# Designing a minibinder against an RNA methyltransferase: a study in side-chain chemistry

The target is ribosomal RNA large subunit methyltransferase H from *Robiginitomaculum* sp., an enzyme that methylates ribosomal RNA; the chain shown may be one domain of it. The binder is a minibinder of 65 residues.

Target sequence: MKLTLGVVGRLRAGPEKNLADDYITRAATLGRGLGFPGIDLVEYHPGGKPDKGAISTQVLSALPAGTMRIVLDERGKDISSAAFSRLLARWRDEGNAHASLLIGGADGWSHDMRNGAAAVLRFGAWTWPHRLVRIMAAEQIYRALSILAQSPYHREG

Starting binder sequence: MEFTYRVGKDLAKLLKSYQEESKKKNGNPKAVPIKKNGIDFSIKTIEKDGFDYVLTLVPDEEINQ

Predicted structure:
């Protein structure tokens, strides 16, 4: 199952961008041996002034058909790293082709983005500064794959 | 009223660098504003626990200089 961390907004060159990219690279490396052949980060840029309705529609239109949409939102279910790891493994085993973890801009997501999502989640009960959210999400993806890599589950025929 | 959050080494290093910068510029380590229910929180400590680091979060009023 291919994974994408989709983020509204651009992060300038610097240590924050480098760390987010590094976690995604490490996750992608682990994922190739775990049934996640591609993991990447995609930035979505709002045109002109930010409007959460317009950016939500833009992102929804850009997702491949059948994408398991994971919306990161303060109204989402608080999820542990272990539970997130099991969720990804279950969707992989069910034969889903693509999942996207989606981070909105400063104004968050529209109702349409959350409505019909495969999951609406949050990591912890806290609102972090927006520039850190993508790093934390990237780390959570890497941590979820690290958990799978440390669980010697063998598929026996 | 302490809460915790677990991060890896490299994110912990980044957060420590923010605290050091804030201490130099503002005289306090309140570099990462975190909110819950309208209350401002800050990272009080970043402590190693195995291969991870544990952030201890406290209300801003509890981080006195």
């Amino acid at each position: 199952m291919k994974l994408t961390l989709g983020v509204v907004g651009r992060l300038r060159a610097g240590p924050e961008k480098n760390l987010a990219d590094d976690y995604i690279t490490r996750a992608a490396t682990l994922g190739r041996g775990l049934g996640f052949p591609g993991i990447d980060l995609v930035e979505y840029h709002p045109g002109g002034k930010p409007d959460k309705g317009a950016i939500s529609t833009q992102v929804l239109s850009a997702l491949p058909a059948g994408t398991m949409r994971i919306v990161l939102d303060e109204r989402g279910k608080d999820i542990s790293s272990a539970a997130f790891s099991r969720l990804l493994a279950r969707w992989r085993d069910e034969g889903n082709a693509h999942a996207s973890l989606l981070i909105g801009g400063a104004d968050g997501w529209s109702h349409d983005m959350r409505n019909g999502a495969a999951a609406v989640l949050r990591f912890g009960a806290w609102t972090w500064p927006h520039r850190l959210v993508r790093i934390m999400a990237a780390e959570q993806i890497y941590r979820a794959l690290s958990i799978l890599a440390q669980s010697p589950y063998h598929r026996e025929g | 009223m302490e809460f915790t959050y677990r991060v890896g080494k490299d994110l912990a290093k980044l957060l420590k660098s923010y605290q050091e910068e804030s201490k130099k510029k503002n005289g306090n380590p309140k570099a990462v504003p975190i909110k819950k229910n309208g209350i401002d929180f800050s990272i009080k400590t970043i402590e190693k626990d195995g291969f991870d680091y544990v952030l201890t979060l406290v209300p801003d009023e509890e981080i006195n200089q």

Structures and binding outcomes alike are computed, and no experiment stands behind them. Each step alters the incumbent, the best-ranked design so far, and a new design takes its place only by ranking better.

## The site

The binder meets two kinds of surface. Its first helix lies against target helices. There, binder L11 sits among target L19, I135 and M136, and binder L14 rests on target P15 and L19. Binder Y18 reaches target E16, R131 and L132, with a hydrogen bond to E16. Binder D10 forms a salt bridge with target R26, although target D22, another acid, is close by.

The binder's sheet covers a target loop rich in aromatic residues. Binder F3, I34, K36, F41 and L57 lie against target W126, while Y5, V32, I34, L55 and L57 meet target W128. Binder V32 and P33 also touch target P129, and the backbone of binder K35 pairs with that of target T127. At the edges, binder D52 forms a salt bridge with target R143, and the backbone of binder G8 hydrogen-bonds to target E139.

## Y18→D

This mutation on the binder's first helix ranks worse than the incumbent, so Y18 stays. The tyrosine hydrogen-bonds to target E16 and spreads over E16, R131 and L132. Aspartate gains a salt bridge with target R131 but sits close to the like-charged E16. The likely cost is the lost aromatic surface, together with repulsion between two acids.

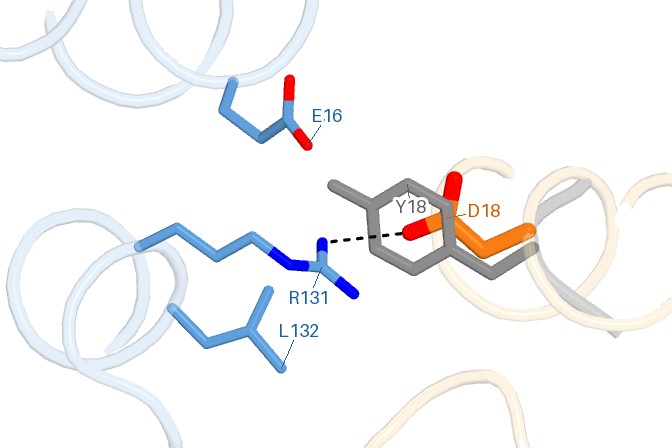
Y18→D beside target residues E16, R131 and L132, with the old side chain gray, the new one orange and the target's residues blue. These views use one predicted model apiece and draw its polar contacts as dashes; the text follows the consensus of the predictions, so the two can differ.

## V7→Q

On the binder's first strand, V7→Q is predicted to be deleterious, and the valine is kept. V7 only grazes target E139 and R143; glutamine grazes M136 and R143 instead. Elsewhere, binder D10 gains contact with target L19, and binder K36 with target A125. These contacts do not explain the lower rank.

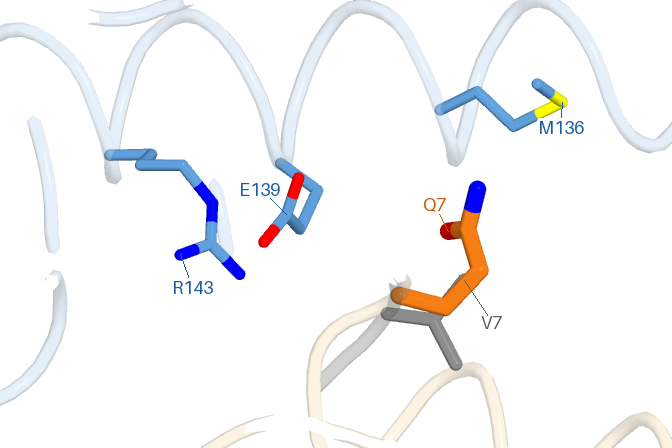
V7→Q, with target residues M136, E139 and R143.

## F3→R + Y18→F + F41→R

Together, these three mutations rank far worse, and none is carried forward. F3 and F41, on separate binder strands, both lie against target W126. As arginines, the first moves to target A125 and the second finds no lasting partner. F18 still touches target E16 and L132 but loses R131 and the hydrogen bond to E16. Nearby, binder V32 and P33 leave target P129, and I34 leaves W126, while L14 gains E16 and L15 gains L132. Replacing two aromatic side chains with charged ones probably weakens the hold on the tryptophan, but the step cannot divide the blame among its mutations.

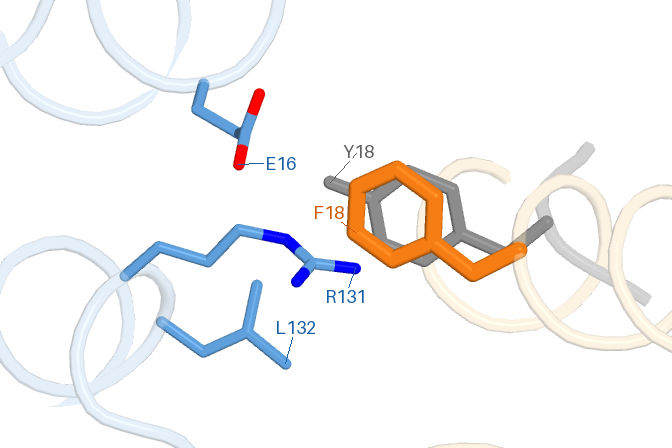
The Y18→F change, with target residues E16, R131 and L132.

## A31→V

A31 sits in the binder loop that leads into the second strand. Changing it to valine underperforms the incumbent in silico, and alanine remains. The alanine just brushes target R131, and the valine makes no lasting contact at all. So small a difference at the interface leaves the result largely unexplained; the bulkier side chain may simply fit this loop less well.

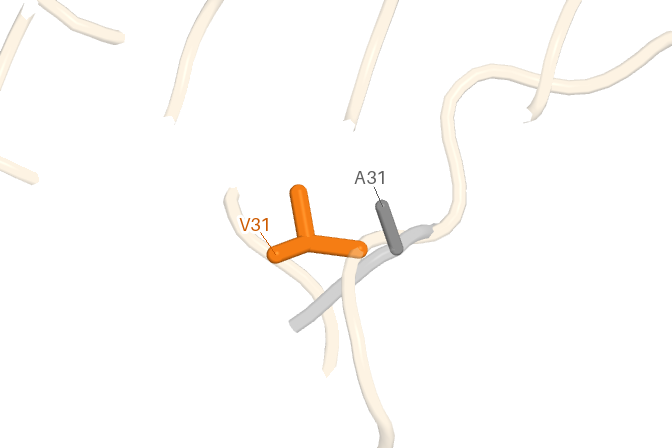
A31→V, where no target residue is close enough to be drawn.

## F3→I + D10→Y + D52→Q

Predicted affinity decreases by a large margin with this combination, and the incumbent stands. F3 covers target W126, while D10 and D52 form salt bridges with target R26 and R143. The model finds no trustworthy placement for the altered binder, so no new contacts can be read. Both acids lose the charge that pairs with an arginine, a plausible handicap, though the loss of the F3 ring is mixed in with it.

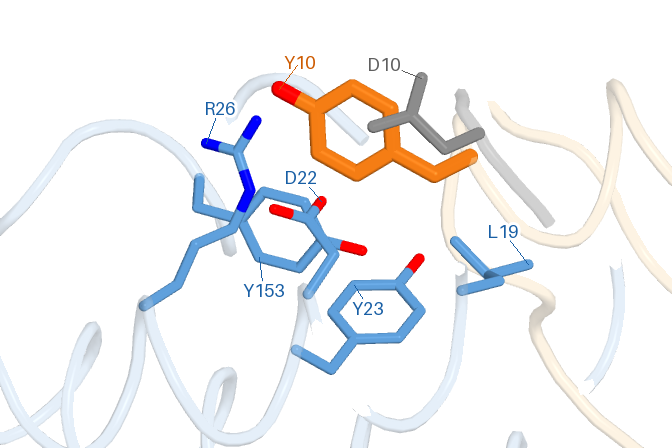
The D10→Y change, with target residues L19, D22, Y23, R26 and Y153.

## Y18→E + K35→Q + D52→L

This trio also ranks far worse than the incumbent and is dropped. In the incumbent, Y18 engages target E16, R131 and L132, K35 pairs with target T127 through its backbone, and D52 holds target R143. Again the modelled complex is too uncertain to show what replaces them. A glutamate facing target E16 and a leucine facing R143 are both poor electrostatic matches, but their separate effects remain unknown.

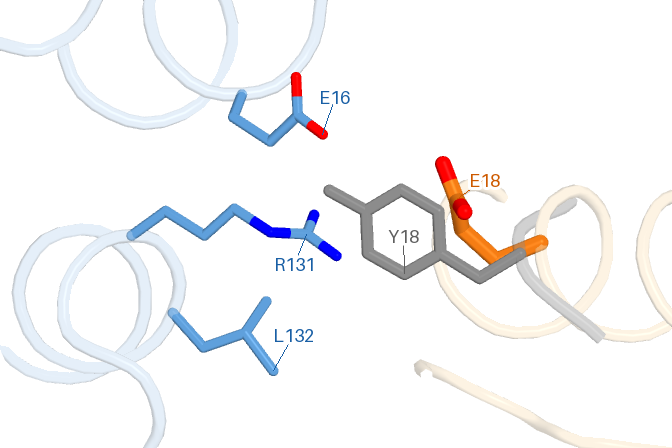
The Y18→E change, with target residues E16, R131 and L132.

## I34→E

On the binder's second strand, I34→E ranks worse, and isoleucine is retained. I34 lies against target W126 and W128. Glutamate turns to P129 and hydrogen-bonds to the backbone of target H130. The binder also loses V32's contact with P129, Y18's with L132 and the backbone pairing of K35 with T127, while L14 gains E16. The new hydrogen bond seems not to repay the cost of placing a charge where a greasy side chain had covered tryptophan.

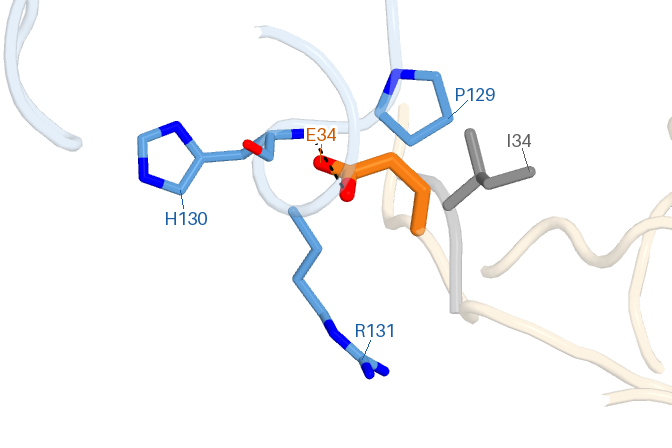
I34→E, with the old binder laid onto the new pose and target residues P129, H130 and R131 drawn.

## L11→K

L11 lies on the binder's first helix, and its change to lysine is predicted to be strongly deleterious; the leucine stays. It rests against target L19, I135 and M136, and its backbone hydrogen-bonds to target Y23. With lysine, the model no longer offers a reliable arrangement. A charged side chain is a poor match for three nonpolar neighbors, which probably accounts for much of the fall.

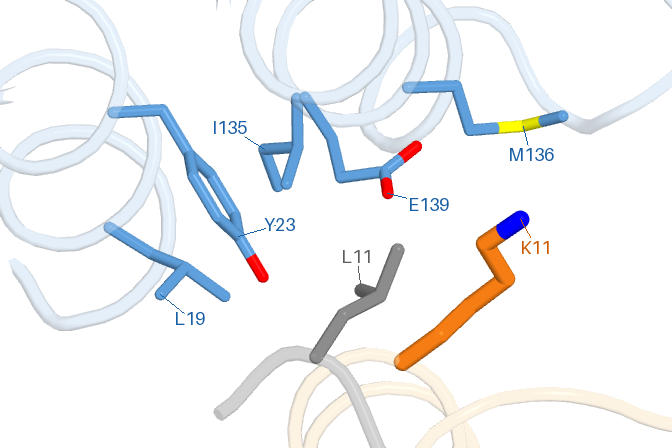
L11→K, with target residues L19, Y23, I135, M136 and E139.

## L57→K

At the binder's fourth strand, L57→K ranks far worse than the incumbent, which is unchanged. L57 touches target W126 and W128, whereas the lysine has no lasting contact. The whole binder shifts: F3 trades W126 for A125, Y5 gains F123 and G124, and V32 and P33 leave P129. Exchanging a nonpolar side chain for a charged one likely disfavors the original seating on the tryptophans.

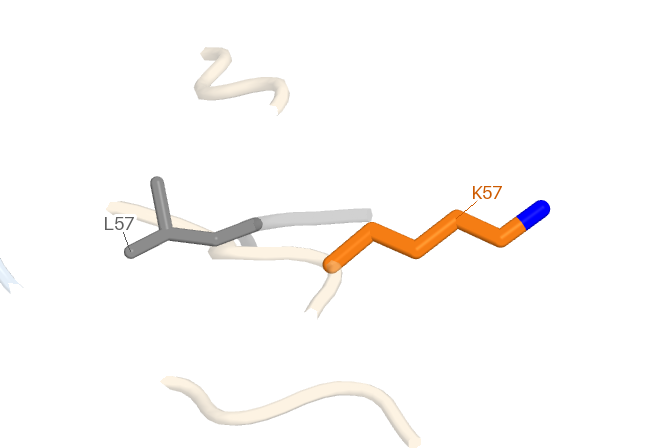
L57→K, with the old binder laid onto the new pose and no target residue close enough to be drawn.

## D52→P

Also on the fourth strand, D52→P underperforms in silico, and aspartate is kept. D52 forms a salt bridge with target R143; proline rests against target E156 instead. Binder L11 also loses its contact with I135. Proline carries no charge to offer the arginine, the simplest reading of the decline.

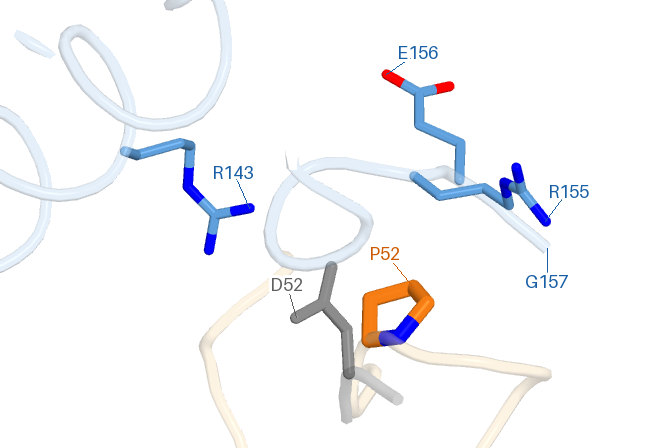
D52→P, with target residues R143, R155, E156 and G157.

## G8→D

In the loop just before the binder's first helix, G8→D ranks better and becomes the new incumbent. Glycine offers only a backbone hydrogen bond to target E139. Aspartate keeps that bond and adds a hydrogen bond to target Y23, a salt bridge with R26, and contact with both Y23 and E139. Binder L11 gains Y23 while losing I135. The gain plausibly comes from giving R26 an acidic partner where there had been no side chain.

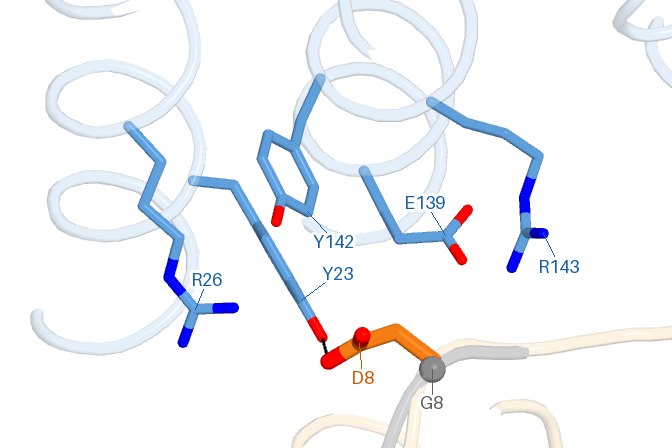
G8→D, with target residues Y23, R26, E139, Y142 and R143.

## R6→D + V7→W + L14→I

Tested on the D8 design, this combination ranks far worse and is discarded. R6 and V7 merely graze target E139 and R143, while L14 rests against target L19. No dependable placement emerges for the new side chains. R6→D brings an acid toward target E139, which may hurt, but nothing here isolates any one mutation.

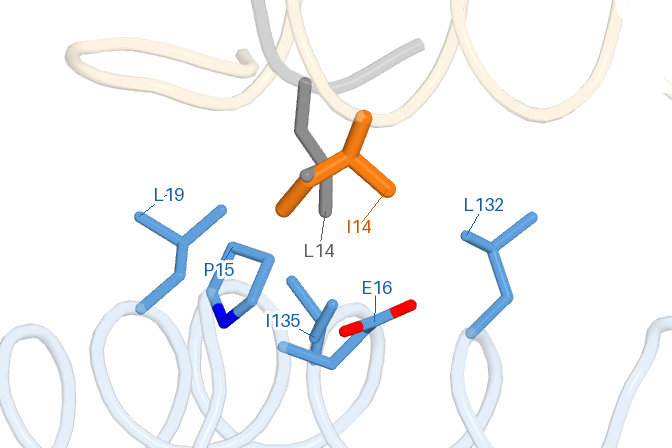
The L14→I change, with target residues P15, E16, L19, L132 and I135.

## I34→V

This trim of one side chain is predicted to be neutral: the design ranks about level with the incumbent, which keeps isoleucine. Both I34 and V34 lie against target W128. Valine is slightly smaller but just as nonpolar, so the character of the contact is preserved, in contrast to glutamate at the same position.

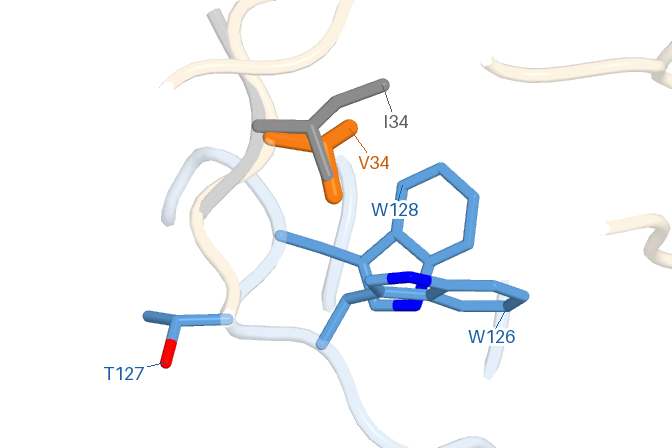
I34→V, with target residues W126, T127 and W128.

## D8→E + K35→N + L57→T

Predicted affinity decreases sharply here, and D8, K35 and L57 all remain. E8 retains the hydrogen bond to target Y23 and the salt bridge with R26, but it gives up E139 and touches Y153. N35 lacks the backbone pairing with T127, and residue 57 has no lasting contact before or after. The binder shifts too: Y5 moves from W128 to R143, D10 loses R26, the backbone of R6 bonds to R143, and L11 gains M136. The longer acid may seat differently, but the combined step cannot confirm it.

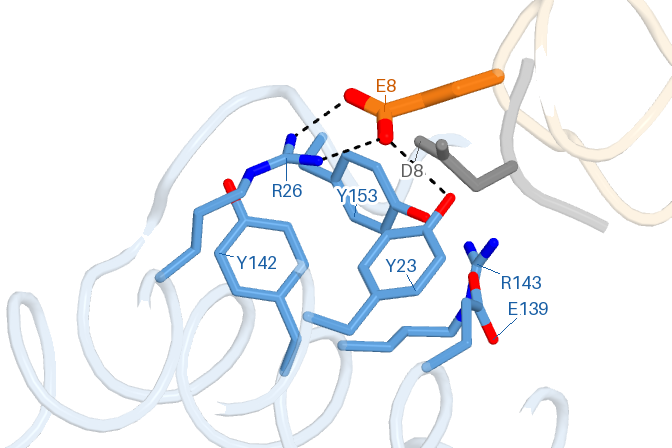
The D8→E change, with target residues Y23, R26, E139, Y142, R143 and Y153.

## Y5→L + D10→E + L57→F

This set also ranks far worse, and the incumbent is untouched. L5 still lies against target W128, but without an aromatic ring. E10 rests on target L19 and loses the salt bridge with R26 that D10 held. F57, like L57 before it, makes no lasting contact. D8 drops its contacts with E139, L11 leaves Y23, and L14 gains E16. The lost charge pairing at R26 is a reasonable suspect, though not an isolated one.

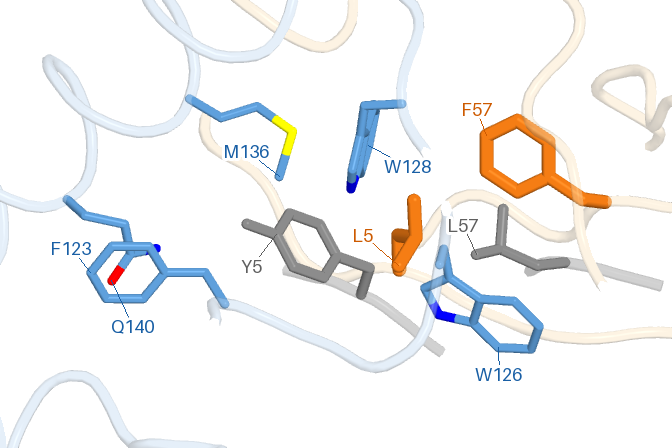
The Y5→L and L57→F changes, with target residues F123, W126, W128, M136 and Q140.

## L57→W

Alone, L57→W ranks worse than the incumbent, so leucine stays. The tryptophan does gain contact with target W128, and binder Y5 and L15 pick up F123 and L132; V32, however, leaves P129. The contacts do not account for the lower rank. Perhaps the larger side chain is hard to accommodate.

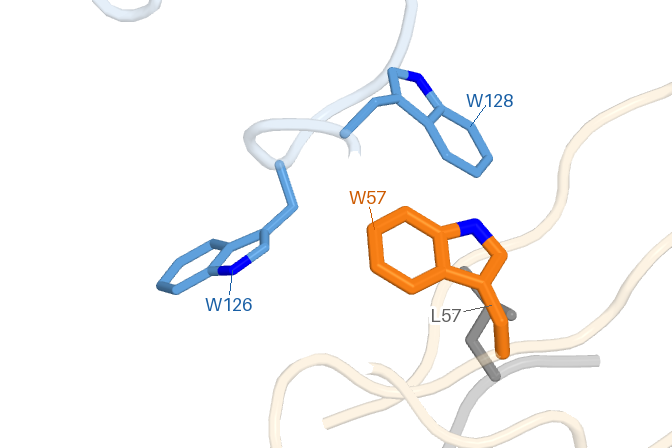
L57→W, with target residues W126 and W128.

## K23→I + A31→G + T45→S

This combination outperforms the incumbent in silico, and all three mutations are carried forward. K23 is on the first helix, A31 in the loop before the second strand, and T45 on the third strand. None has a lasting target contact beforehand; afterwards, only G31 grazes target R131. The interface therefore does not explain the gain, and credit cannot be assigned to any single mutation.

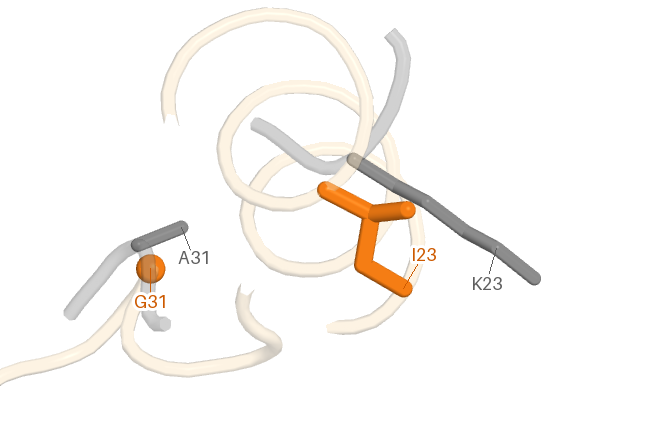
The K23→I and A31→G changes, where no target residue is close enough to be drawn.

## The resulting design

The best design carries G8→D, K23→I, A31→G and T45→S, and ranks far better than the starting one.

Final binder sequence: MEFTYRVDKDLAKLLKSYQEESIKKNGNPKGVPIKKNGIDFSIKSIEKDGFDYVLTLVPDEEINQ

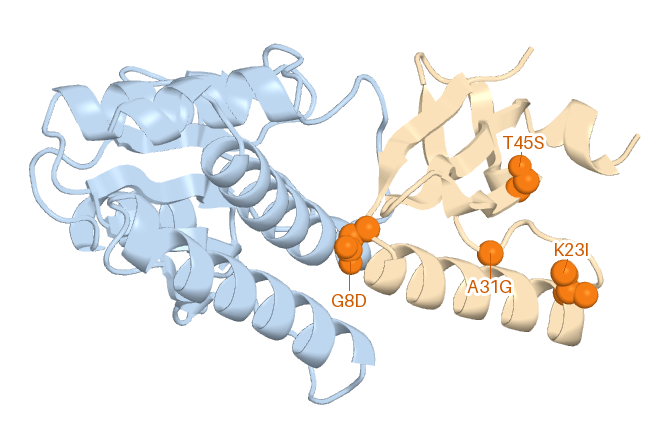
The whole final complex, with the target pale blue, the binder pale orange and the side chains that differ from the start shown as orange spheres.

## What this target wants from a binder

The predictions favor a nonpolar, partly aromatic face over target W126, W128 and P129. In the final model, binder F3, Y5, V32, P33, I34, F41, L55 and L57 supply it. Position 34 accepts isoleucine or valine but not glutamate. Position 57 favors leucine over lysine or tryptophan, so greater size is no sure gain. Arginine at 3 and 41 appears only in a poor combination, which is a caution rather than proof.

Against the target helices, the predictions favor leucine at binder position 11, among nonpolar neighbors, and tyrosine at 18, where aspartate next to target E16 ranks worse.

The target's arginines call for acids. Aspartate at binder position 8 is the clearest single improvement, reaching both R26 and Y23. Aspartate at 52 suits R143, and proline there ranks worse. Aspartate at 10 also pairs with R26, but its replacements were tested only alongside other mutations.

Some effects lie beyond direct contact. In the loop at position 31, valine ranks worse than alanine, while glycine appears in a successful trio, which hints that small residues suit it. Above all, the predictions advise against putting charge on the tryptophan-facing surface or at position 11, and against giving up the acids that face arginine.